# Shaping a minibinder against YPD1

The target, the yeast phosphorelay intermediate protein YPD1: MSTIPSEIINWTILNEIISMDDDDSDFSKGLIIQFIDQAQTTFAQMQRQLDGEKNLTELDNLGHFLKGSSAALGLQRIAWVCERIQNLGRKMEHFFPNKTELVNTLSDKSIINGINIDEDDEEIKIQVDDKDENSIYLILIAKALNQSRLEFKLARIELSKYYNTNL

The starting design, an 84-residue minibinder: MSERAKELLEELEDLLRYLKYLLKKSSNEKSRKKIRIWIKLVEKMIRVLKNSDNSERIIRLVAILLKVLIFMVVLEEREEREDR

Computed backbone of the complex, before any changes:
């Protein structure tokens, strides 16, 4: 398992996209707004899977799509968590770090001051079932999805500051 | 213009035609707003390829962004099916 990046935004990547804004200042912001919508839709679809069909292949696919989009925009912590979801859906990983452990990796921990880091969490109702091999991967994906919600909130805070608007 | 840039431009122009077709067919205002934004983004990427020196860096960046937009379109089409 690779180490989660400590920076929420890879500014080398995002600045290249922003450089395309020269005389059209809405290009990079438009991409970010579309990504925010994609992420919210993807989280809802992942949650529906966890609450219903529990299809690990579908969760893998959803993780793959959001990983690609987030990595392309330099949202590297979100991309890292999506890669974990993809690998858990494939049963290639057997662990996911606790939220406290991941928050401690942030290069600037002051971003969480005054934030309830559990606010967007969904209750994990799936229980370990020795007769269902999938249950542990689904529990780990549910933990990772909650982490994705936090990382998404943190990315939106930084992007909102940069663009000087409520994203 | 390099061969890779020409291929990428063709892919962008194909996506642009498809998005305009989707806009013509769509009656859902929420979807129409998204498609209009996507059209503007594709049009910008086309202008960048036509007006730049087509450095390897710019070609790679546009190729990545094209893939991102395709993912967004695929996700929207799947969401519409599930809402039926």
């Amino acid at each position: 398992m690779s180490t989660i990046p400590s920076e929420i935004i890879n500014w080398t990547i995002l600045n290249e996209i922003i450089s395309m804004d020269d005389d059209d200042s809405d290009f990079s912001k438009g991409l970010i707004i579309q990504f925010i919508d994609q992420a919210q839709t993807t989280f809802a679809q992942m949650q529906r899977q966890l609450d219903g069909e529990k299809n690990l292949t579908e969760l893998d696919n959803l993780g793959h799509f959001l990983k690609g989009s987030s990595a392309a925009l330099g949202l590297q912590r979100i991309a890292w968590v999506c890669e974990r979801i993809q690998n858990l859906g494939r049963k290639m990983e057997h662990f996911f770090p606790n939220k406290t452990e991941l928050v401690n990796t942030l290069s600037d921990k002051s971003i969480i001051n005054g934030i309830n880091i559990d606010e967007d969490d969904e209750e994990i109702k799936i229980q370990v079932d020795d007769k269902d091999e999938n249950s542990i991967y689904l529990i780990l994906i549910a933990k990772a999805l909650n982490q994705s919600r936090l990382e998404f909130k943190l990315a939106r805070i930084e992007l909102s500051k940069y663009y000087n608007t409520n994203l | 213009m390099s061969e890779r840039a020409k291929e990428l431009l063709e892919e962008l122009e194909d996506l642009l035609r498809y998005l305009k077709y989707l806009l013509k067919k769509s009656s859902n205002e929420k979807s129409r707003k998204k498609i209009r934004i996507w059209i503007k983004l594709v049009e910008k990427m086309i202008r960048v390829l036509k007006n730049s020196d087509n450095s390897e860096r710019i070609i790679r960046l546009v190729a990545i962004l094209l893939k991102v937009l395709i993912f967004m379109v695929v996700l929207e089409e799947r969401e519409e099916r599930e809402d039926r």

The site is mostly helical. Target Ile17, Met20, Phe27, Leu31, Phe35 and Phe65 offer hydrophobic surface, while target Glu16, Gln34, Asp37, Gln45, Arg48, Glu58 and Ser69 supply polar and charged partners. The binder meets them with helices 2 and 3. Below, target residues are labelled as such, and all others belong to the binder.

Every structure and every change in binding is a computed prediction, unconfirmed by experiment. Each step mutates the running best, initially the starting design.

## Step 1: p.Ile64Leu + p.Val74Tyr + p.Arg78Ser

Problem: On helix 3, Ile64 rests on target Ala72, Val74 grazes target Phe65, and Arg78 forms a salt bridge with target Glu58. How would these mutations change the interaction?

Solution: They are predicted to weaken it and are dropped. Leu64 keeps its contact, Tyr74 finds no steady partner, and Ser78 only brushes target Gln45. The lost salt bridge is a plausible cause.

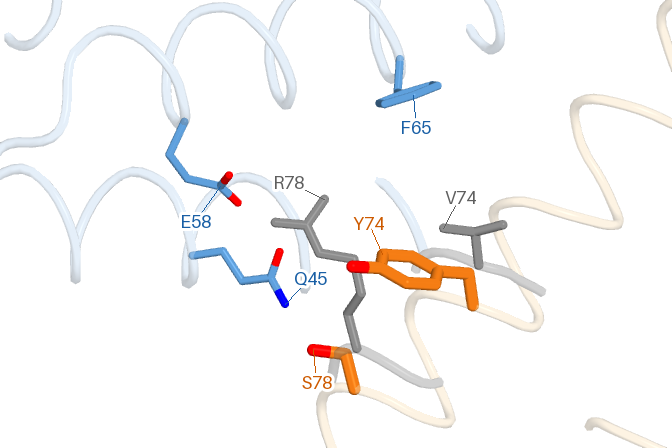
Mutations p.Arg78Ser + p.Val74Tyr near target Gln45, Glu58 and Phe65, with old side chains gray, new ones orange and target residues blue. Here and below, any dashes link polar atoms that lie close in one sampled model; the text counts only contacts that most of the models share.

## Step 2: p.Lys44Tyr + p.Val74Ala

Problem: Lys44, on helix 2, hydrogen-bonds to the backbone of target Met20 and lies against target Phe27. Val74 skims target Phe65. With only these mutations, would binding remain the same?

Solution: No, it is predicted to decrease, so the running best stands. Tyr44 keeps both contacts and adds target Ser25 and the backbone of target Asp22, while Ala74 loses touch. Leu41, Val48 and Leu65 each lose a hydrophobic contact, suggesting that the large ring unsettles nearby packing.

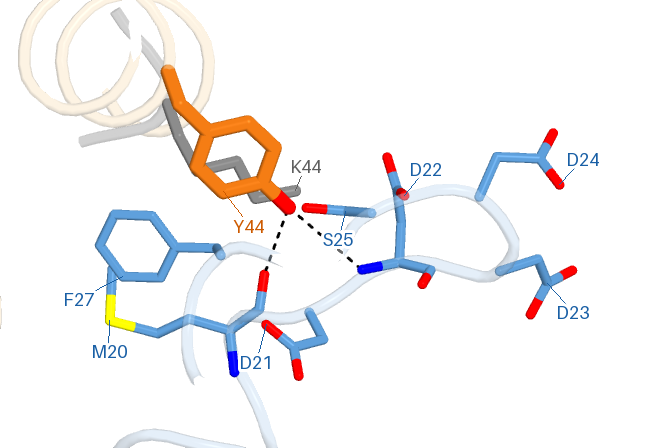
Mutation p.Lys44Tyr beside target Met20, Asp22, Ser25 and Phe27.

## Step 3: p.Leu61Glu + p.Phe71Leu

Problem: On helix 3, Leu61 nestles against target Glu16, Ile17 and Met20, and Phe71 meets target Phe65. Up, down, or flat: binding after these mutations?

Solution: Sharply down in the prediction, and both are discarded. Leu71 keeps its partner, but Glu61 has none and the binder shifts position. A carboxylate probably fits poorly on a hydrophobic patch beside target Glu16.

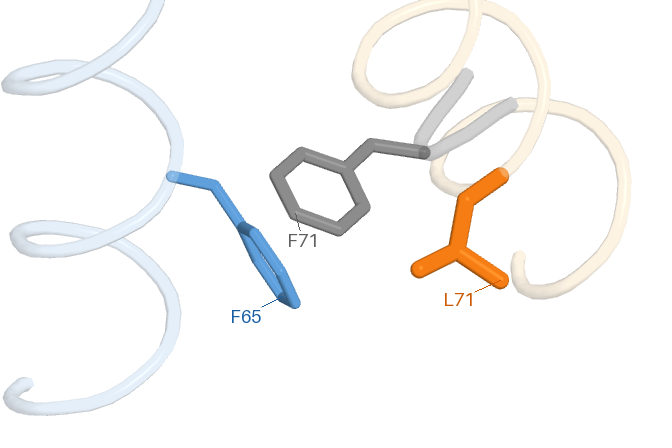
Mutation p.Phe71Leu at target Phe65, with the old binder overlaid on the new pose.

## Step 4: p.Leu61Gln + p.Leu69Ile

Problem: Leu61 covers target Glu16, Ile17 and Met20, while Leu69, also on helix 3, just reaches target Leu31. How would these mutations change the interaction?

Solution: They are predicted to weaken it greatly, and neither is kept. Gln61 retains only target Glu16, and Ile69 makes no lasting contact. Even an uncharged polar residue seems a poor substitute for Leu61.

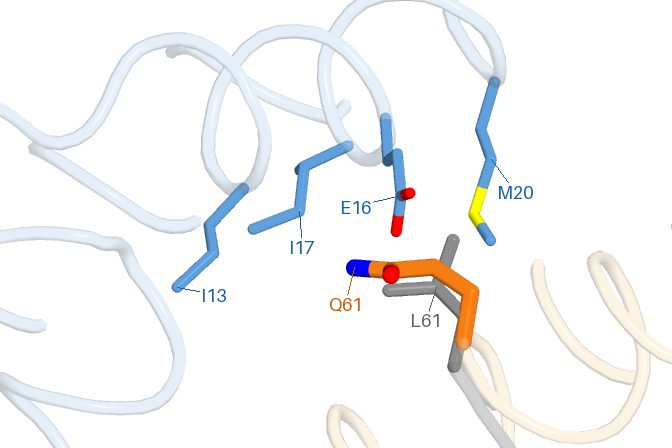
Mutation p.Leu61Gln among target Ile13, Glu16, Ile17 and Met20.

## Step 5: p.Lys34Leu + p.Met45Leu + p.Glu79Gln

Problem: On helix 2, Lys34 pairs with target Asp37 and Met45 touches target Phe27. On helix 3, Glu79 contacts target Thr41 and Gln45 and pairs with target Arg48. Would binding stay the same after these mutations?

Solution: No, predicted binding falls steeply, so the running best stays. Leu45 keeps its contact and Gln79 hydrogen-bonds to target Gln45 and Arg48, but Leu34 hardly reaches the target. Removing two salt bridges likely contributes.

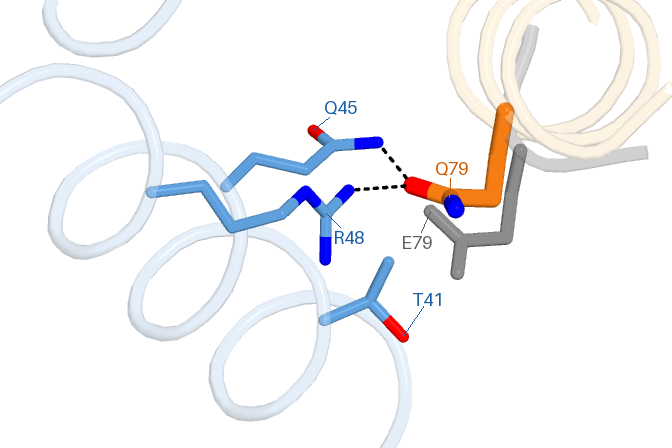
Mutation p.Glu79Gln facing target Thr41, Gln45 and Arg48.

## Step 6: p.Val62Met + p.Phe71Met

Problem: On helix 3, Val62 grazes target Met20 and Phe71 leans on target Phe65. Up, down, or flat: binding with two methionines here?

Solution: Down, as modelled, and the pair is dropped. Each methionine packs against the same partner, but Val48, Leu65 and Leu75 lose contacts while others form. A flexible chain may replace the aromatic ring of Phe71 poorly.

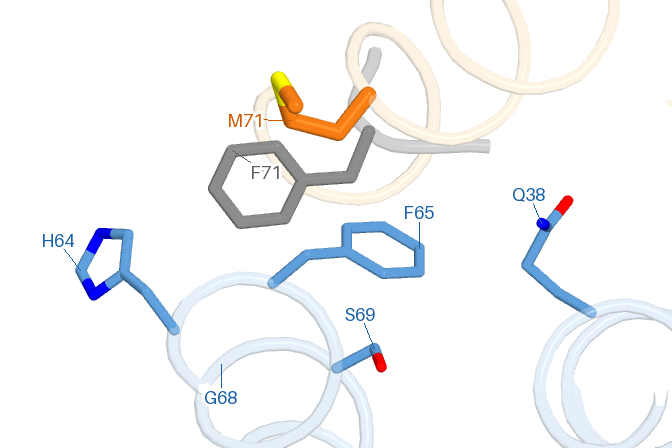
Mutation p.Phe71Met near target His64, Phe65 and Ser69.

## Step 7: p.Trp38Arg + p.Met72Trp

Problem: Trp38, on helix 2, touches and hydrogen-bonds to target Gln34. Met72, on helix 3, contacts target Gln34 and Phe35. How would these mutations change the interaction?

Solution: They are predicted to strengthen it, and both enter the running best. Arg38 preserves the old contacts. Trp72 adds target Leu31, Gln38 and Ser69, hydrogen-bonding to the serine. Its broad indole probably fills this space better, though neither mutation is tested alone.

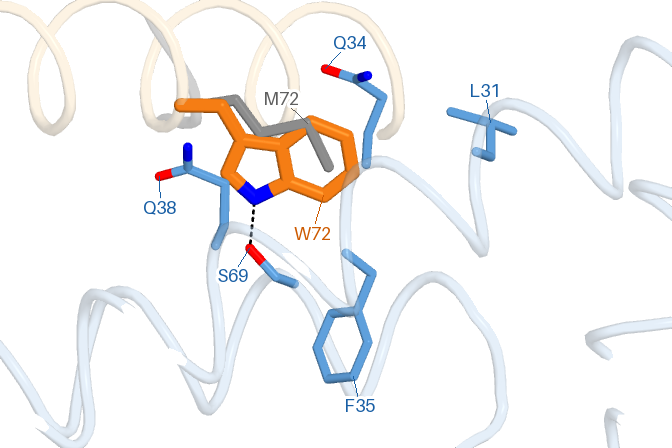
Mutation p.Met72Trp among target Leu31, Gln34, Phe35, Gln38 and Ser69.

## Step 8: p.Lys34Arg + p.Val68Ala

Problem: Lys34 forms a salt bridge with target Asp37, and Val68, on helix 3, sits against target Ser69. If these were the only differences from the running best, would binding remain the same?

Solution: No, a large decrease is predicted, and neither is kept. Arg34 maintains the bridge, whereas Ala68 only skims target Ser69 and Ala72. Shortening the valine may leave a gap.

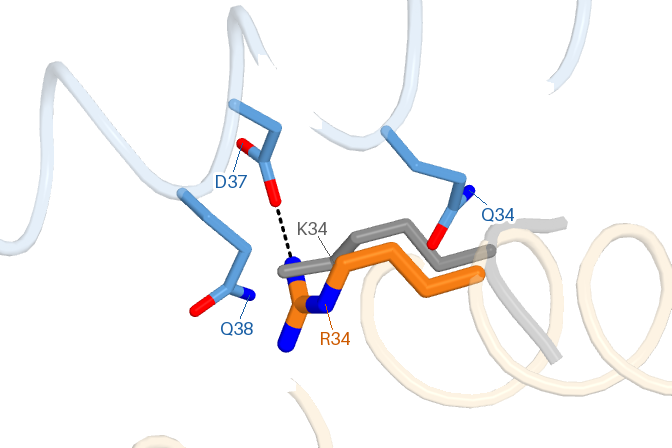
Mutation p.Lys34Arg beside target Gln34, Asp37 and Gln38.

## Step 9: p.Glu3Pro + p.Lys44His

Problem: Glu3, on helix 1, has no stable target contact. Lys44 engages the backbone of target Met20, touches target Phe27 and now pairs with target Asp22. Up, down, or flat: binding after these mutations?

Solution: Up, by prediction, and both carry forward. Pro3 stays off the interface. His44 gives up the salt bridge but keeps the other contacts, while Arg57 gains a hydrogen bond to target Ser19 and Leu65 gains contact with target Met20. The compact ring may fit where tyrosine is too large.

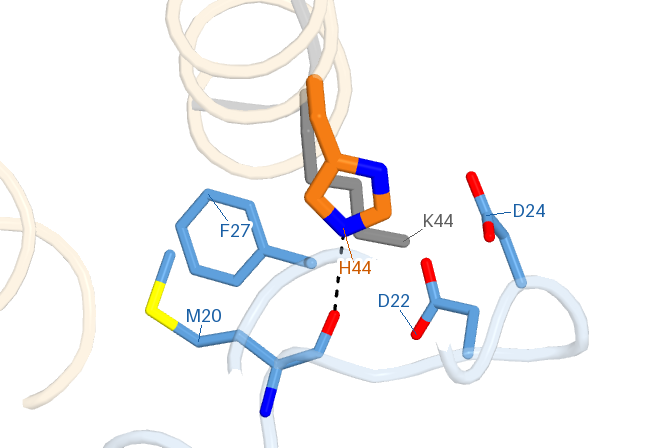
Mutation p.Lys44His near target Met20, Asp22 and Phe27.

## Step 10: p.Leu41Met + p.Ile64Phe + p.Arg78Glu

Problem: Leu41, on helix 2, covers target Phe27, Gly30 and Leu31. Ile64 touches target Ala72, and Arg78 pairs with target Glu58. How would these mutations change the interaction?

Solution: They are expected to weaken it greatly and are discarded. Met41 loses target Gly30, Phe64 keeps its partner, and Glu78 disengages. The charge reversal plausibly turns attraction to target Glu58 into repulsion.

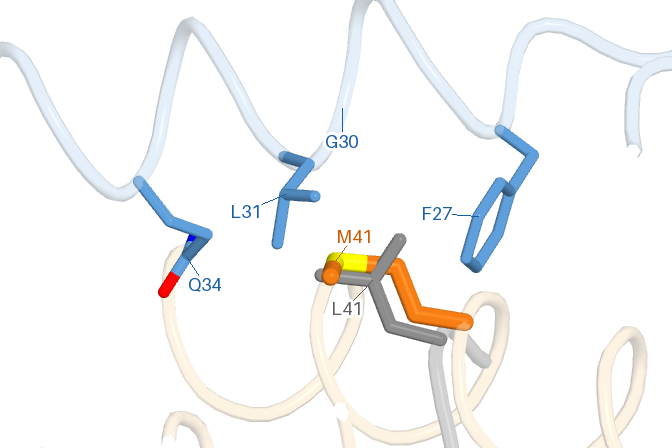
Mutation p.Leu41Met by target Phe27, Gly30, Leu31 and Gln34.

## Step 11: p.Ile37Leu + p.Leu41Ser + p.Ala63Ser

Problem: On helix 2, Ile37 meets target Gln34 and Leu41 meets target Phe27, Gly30 and Leu31. Ala63, on helix 3, has no steady target partner. Would binding remain the same after these mutations?

Solution: No, it is predicted to increase, and all three join the running best. Leu37 adds target Ile33. Ser41 keeps target Phe27 and trades its other packing for a hydrogen bond to target Gln34, while Ser63 stays unengaged. The new contacts may outweigh the lost hydrophobic surface.

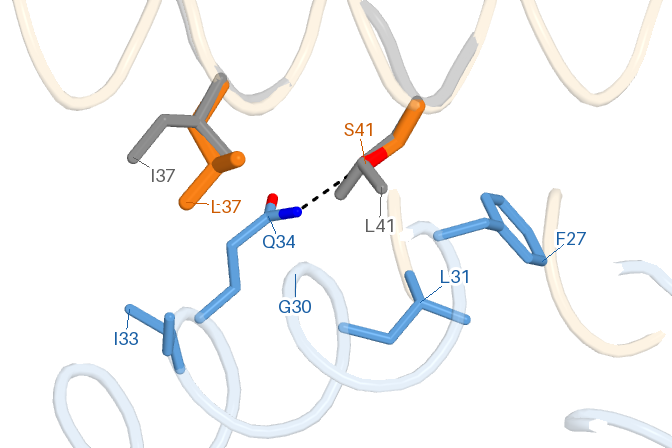
Mutations p.Leu41Ser + p.Ile37Leu near target Phe27, Ile33 and Gln34.

## Step 12: p.Met45Leu + p.Val73Thr

Problem: Met45 lies against target Phe27, and Val73, on helix 3, makes no lasting target contact. Up, down, or flat: binding after these mutations?

Solution: About flat in the prediction, so the running best stands. Leu45 keeps the contact and Thr73 gains none. Leucine seems tolerated here, which points to the charge changes as the trouble in step 5.

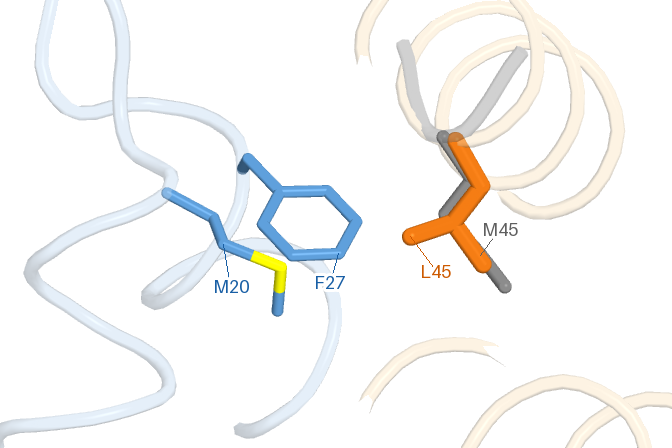
Mutation p.Met45Leu beside target Met20 and Phe27.

## Step 13: p.Arg4Glu + p.Leu8Val + p.Leu75Phe

Problem: Arg4 and Leu8, on helix 1, lie outside the interface. Leu75, on helix 3, touches target Phe65. How would these mutations change the interaction?

Solution: They are predicted to leave it much the same and are not kept. Glu4 and Val8 remain unengaged, while Phe75 adds target Gln45 and Leu62. The contacts do not explain the lack of gain.

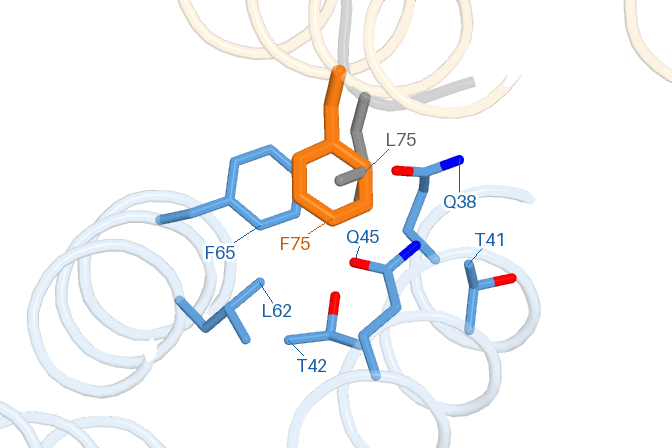
Mutation p.Leu75Phe among target Gln45, Leu62 and Phe65.

## Step 14: p.Leu37Lys + p.Ile64Phe + p.Leu69Phe

Problem: Leu37 rests on target Ile33 and Gln34. Ile64 now only brushes target Ala72, and Leu69 grazes target Leu31 and Gln34. With only these mutations, would binding remain the same?

Solution: No, computed binding decreases, and they are dropped. Phe64 packs against target Ala71 and Ala72, and Phe69 against target Leu31 and Gln34. However, Lys37 loses target Ile33, and Leu65 loses target Met20 and Phe27. The added bulk may displace existing packing.

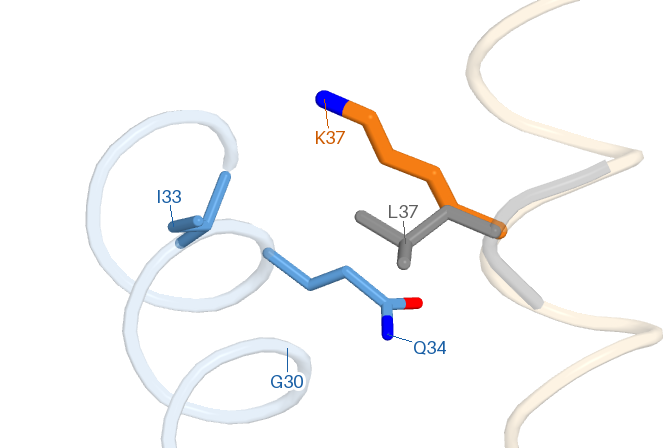
Mutation p.Leu37Lys near target Gly30, Ile33 and Gln34.

## Step 15: p.Leu75Phe + p.Asp83Asn

Problem: Leu75 contacts target Phe65, while Asp83, at the end of helix 3, has no steady target partner. Up, down, or flat: binding after these mutations?

Solution: Roughly flat, as modelled, and neither is kept. Phe75 adds target Thr41, Gln45 and Leu62, and Asn83 adds nothing. Together with step 13, this suggests that leucine already suffices.

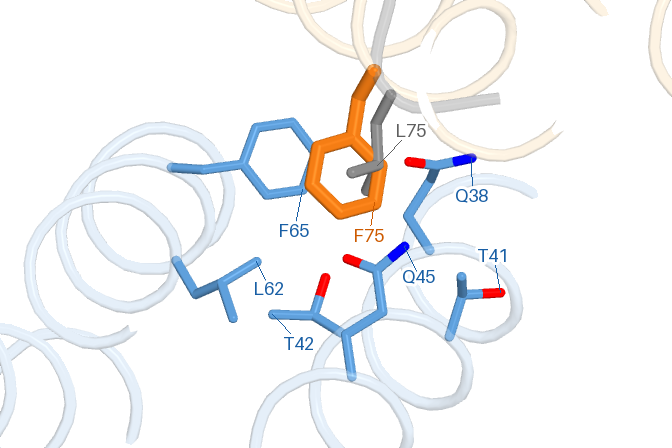
Mutation p.Leu75Phe facing target Thr41, Gln45, Leu62 and Phe65.

## Step 16: p.Val48Leu + p.Leu61Trp + p.Trp72Glu

Problem: Val48, on helix 2, touches target Met20, and Leu61 touches target Glu16 and Met20. Trp72 spans target Gln34, Phe35, Gln38 and Ser69. How would these mutations change the interaction?

Solution: They are predicted to weaken it, so the running best stays. Leu48 keeps its partner and Trp61 adds target Ile13 and Ile17, but Glu72 reaches only target Gln38 and Phe65. Losing the packing and hydrogen bond of Trp72 probably outweighs any gain.

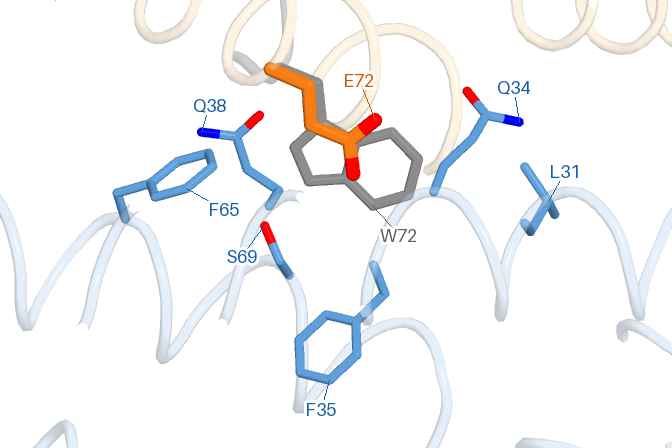
Mutation p.Trp72Glu among target Gln34, Phe35, Gln38, Phe65 and Ser69.

## The overall best design

The running best from step 11 is the overall best: MSPRAKELLEELEDLLRYLKYLLKKSSNEKSRKKIRLRIKSVEHMIRVLKNSDNSERIIRLVSILLKVLIFWVVLEEREEREDR

It carries p.Glu3Pro + p.Ile37Leu + p.Trp38Arg + p.Leu41Ser + p.Lys44His + p.Ala63Ser + p.Met72Trp. Its interface is confidently modelled, and its predicted binding is far better than that of the starting design.

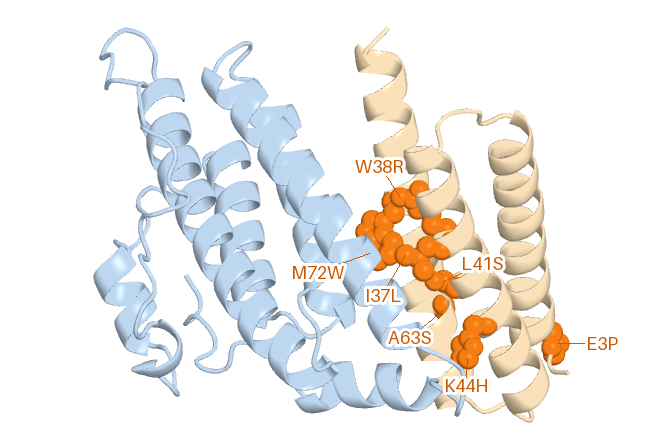
The final complex, with the target pale blue, the binder pale orange and side chains that differ from the start as orange spheres.

## What this target wants

Because the mutations come in groups, preferences at single positions are inferences. The predictions favor a hydrophobic face on helix 3: Leu61 and Leu65 over target Met20, Val68 against target Ser69, aromatic Phe71 on target Phe65, and Trp72 combining broad packing with a hydrogen bond to target Ser69.

On helix 2, they favor Leu37 against target Ile33, a small polar Ser41 bonding to target Gln34, compact His44 at the backbone of target Met20, and methionine or leucine at position 45 on target Phe27. They also favor keeping complementary charges: Lys34 with target Asp37, Arg78 with target Glu58, and Glu79 with target Arg48.

The predictions disfavor removing those salt bridges, making position 61 polar, shrinking positions 68 or 71, or putting an acid at position 72. Extra bulk is no guarantee either: tyrosine at 44 and phenylalanine at 64 or 69 appear only in designs with weaker predicted binding, and phenylalanine at 75 adds contacts without a predicted benefit.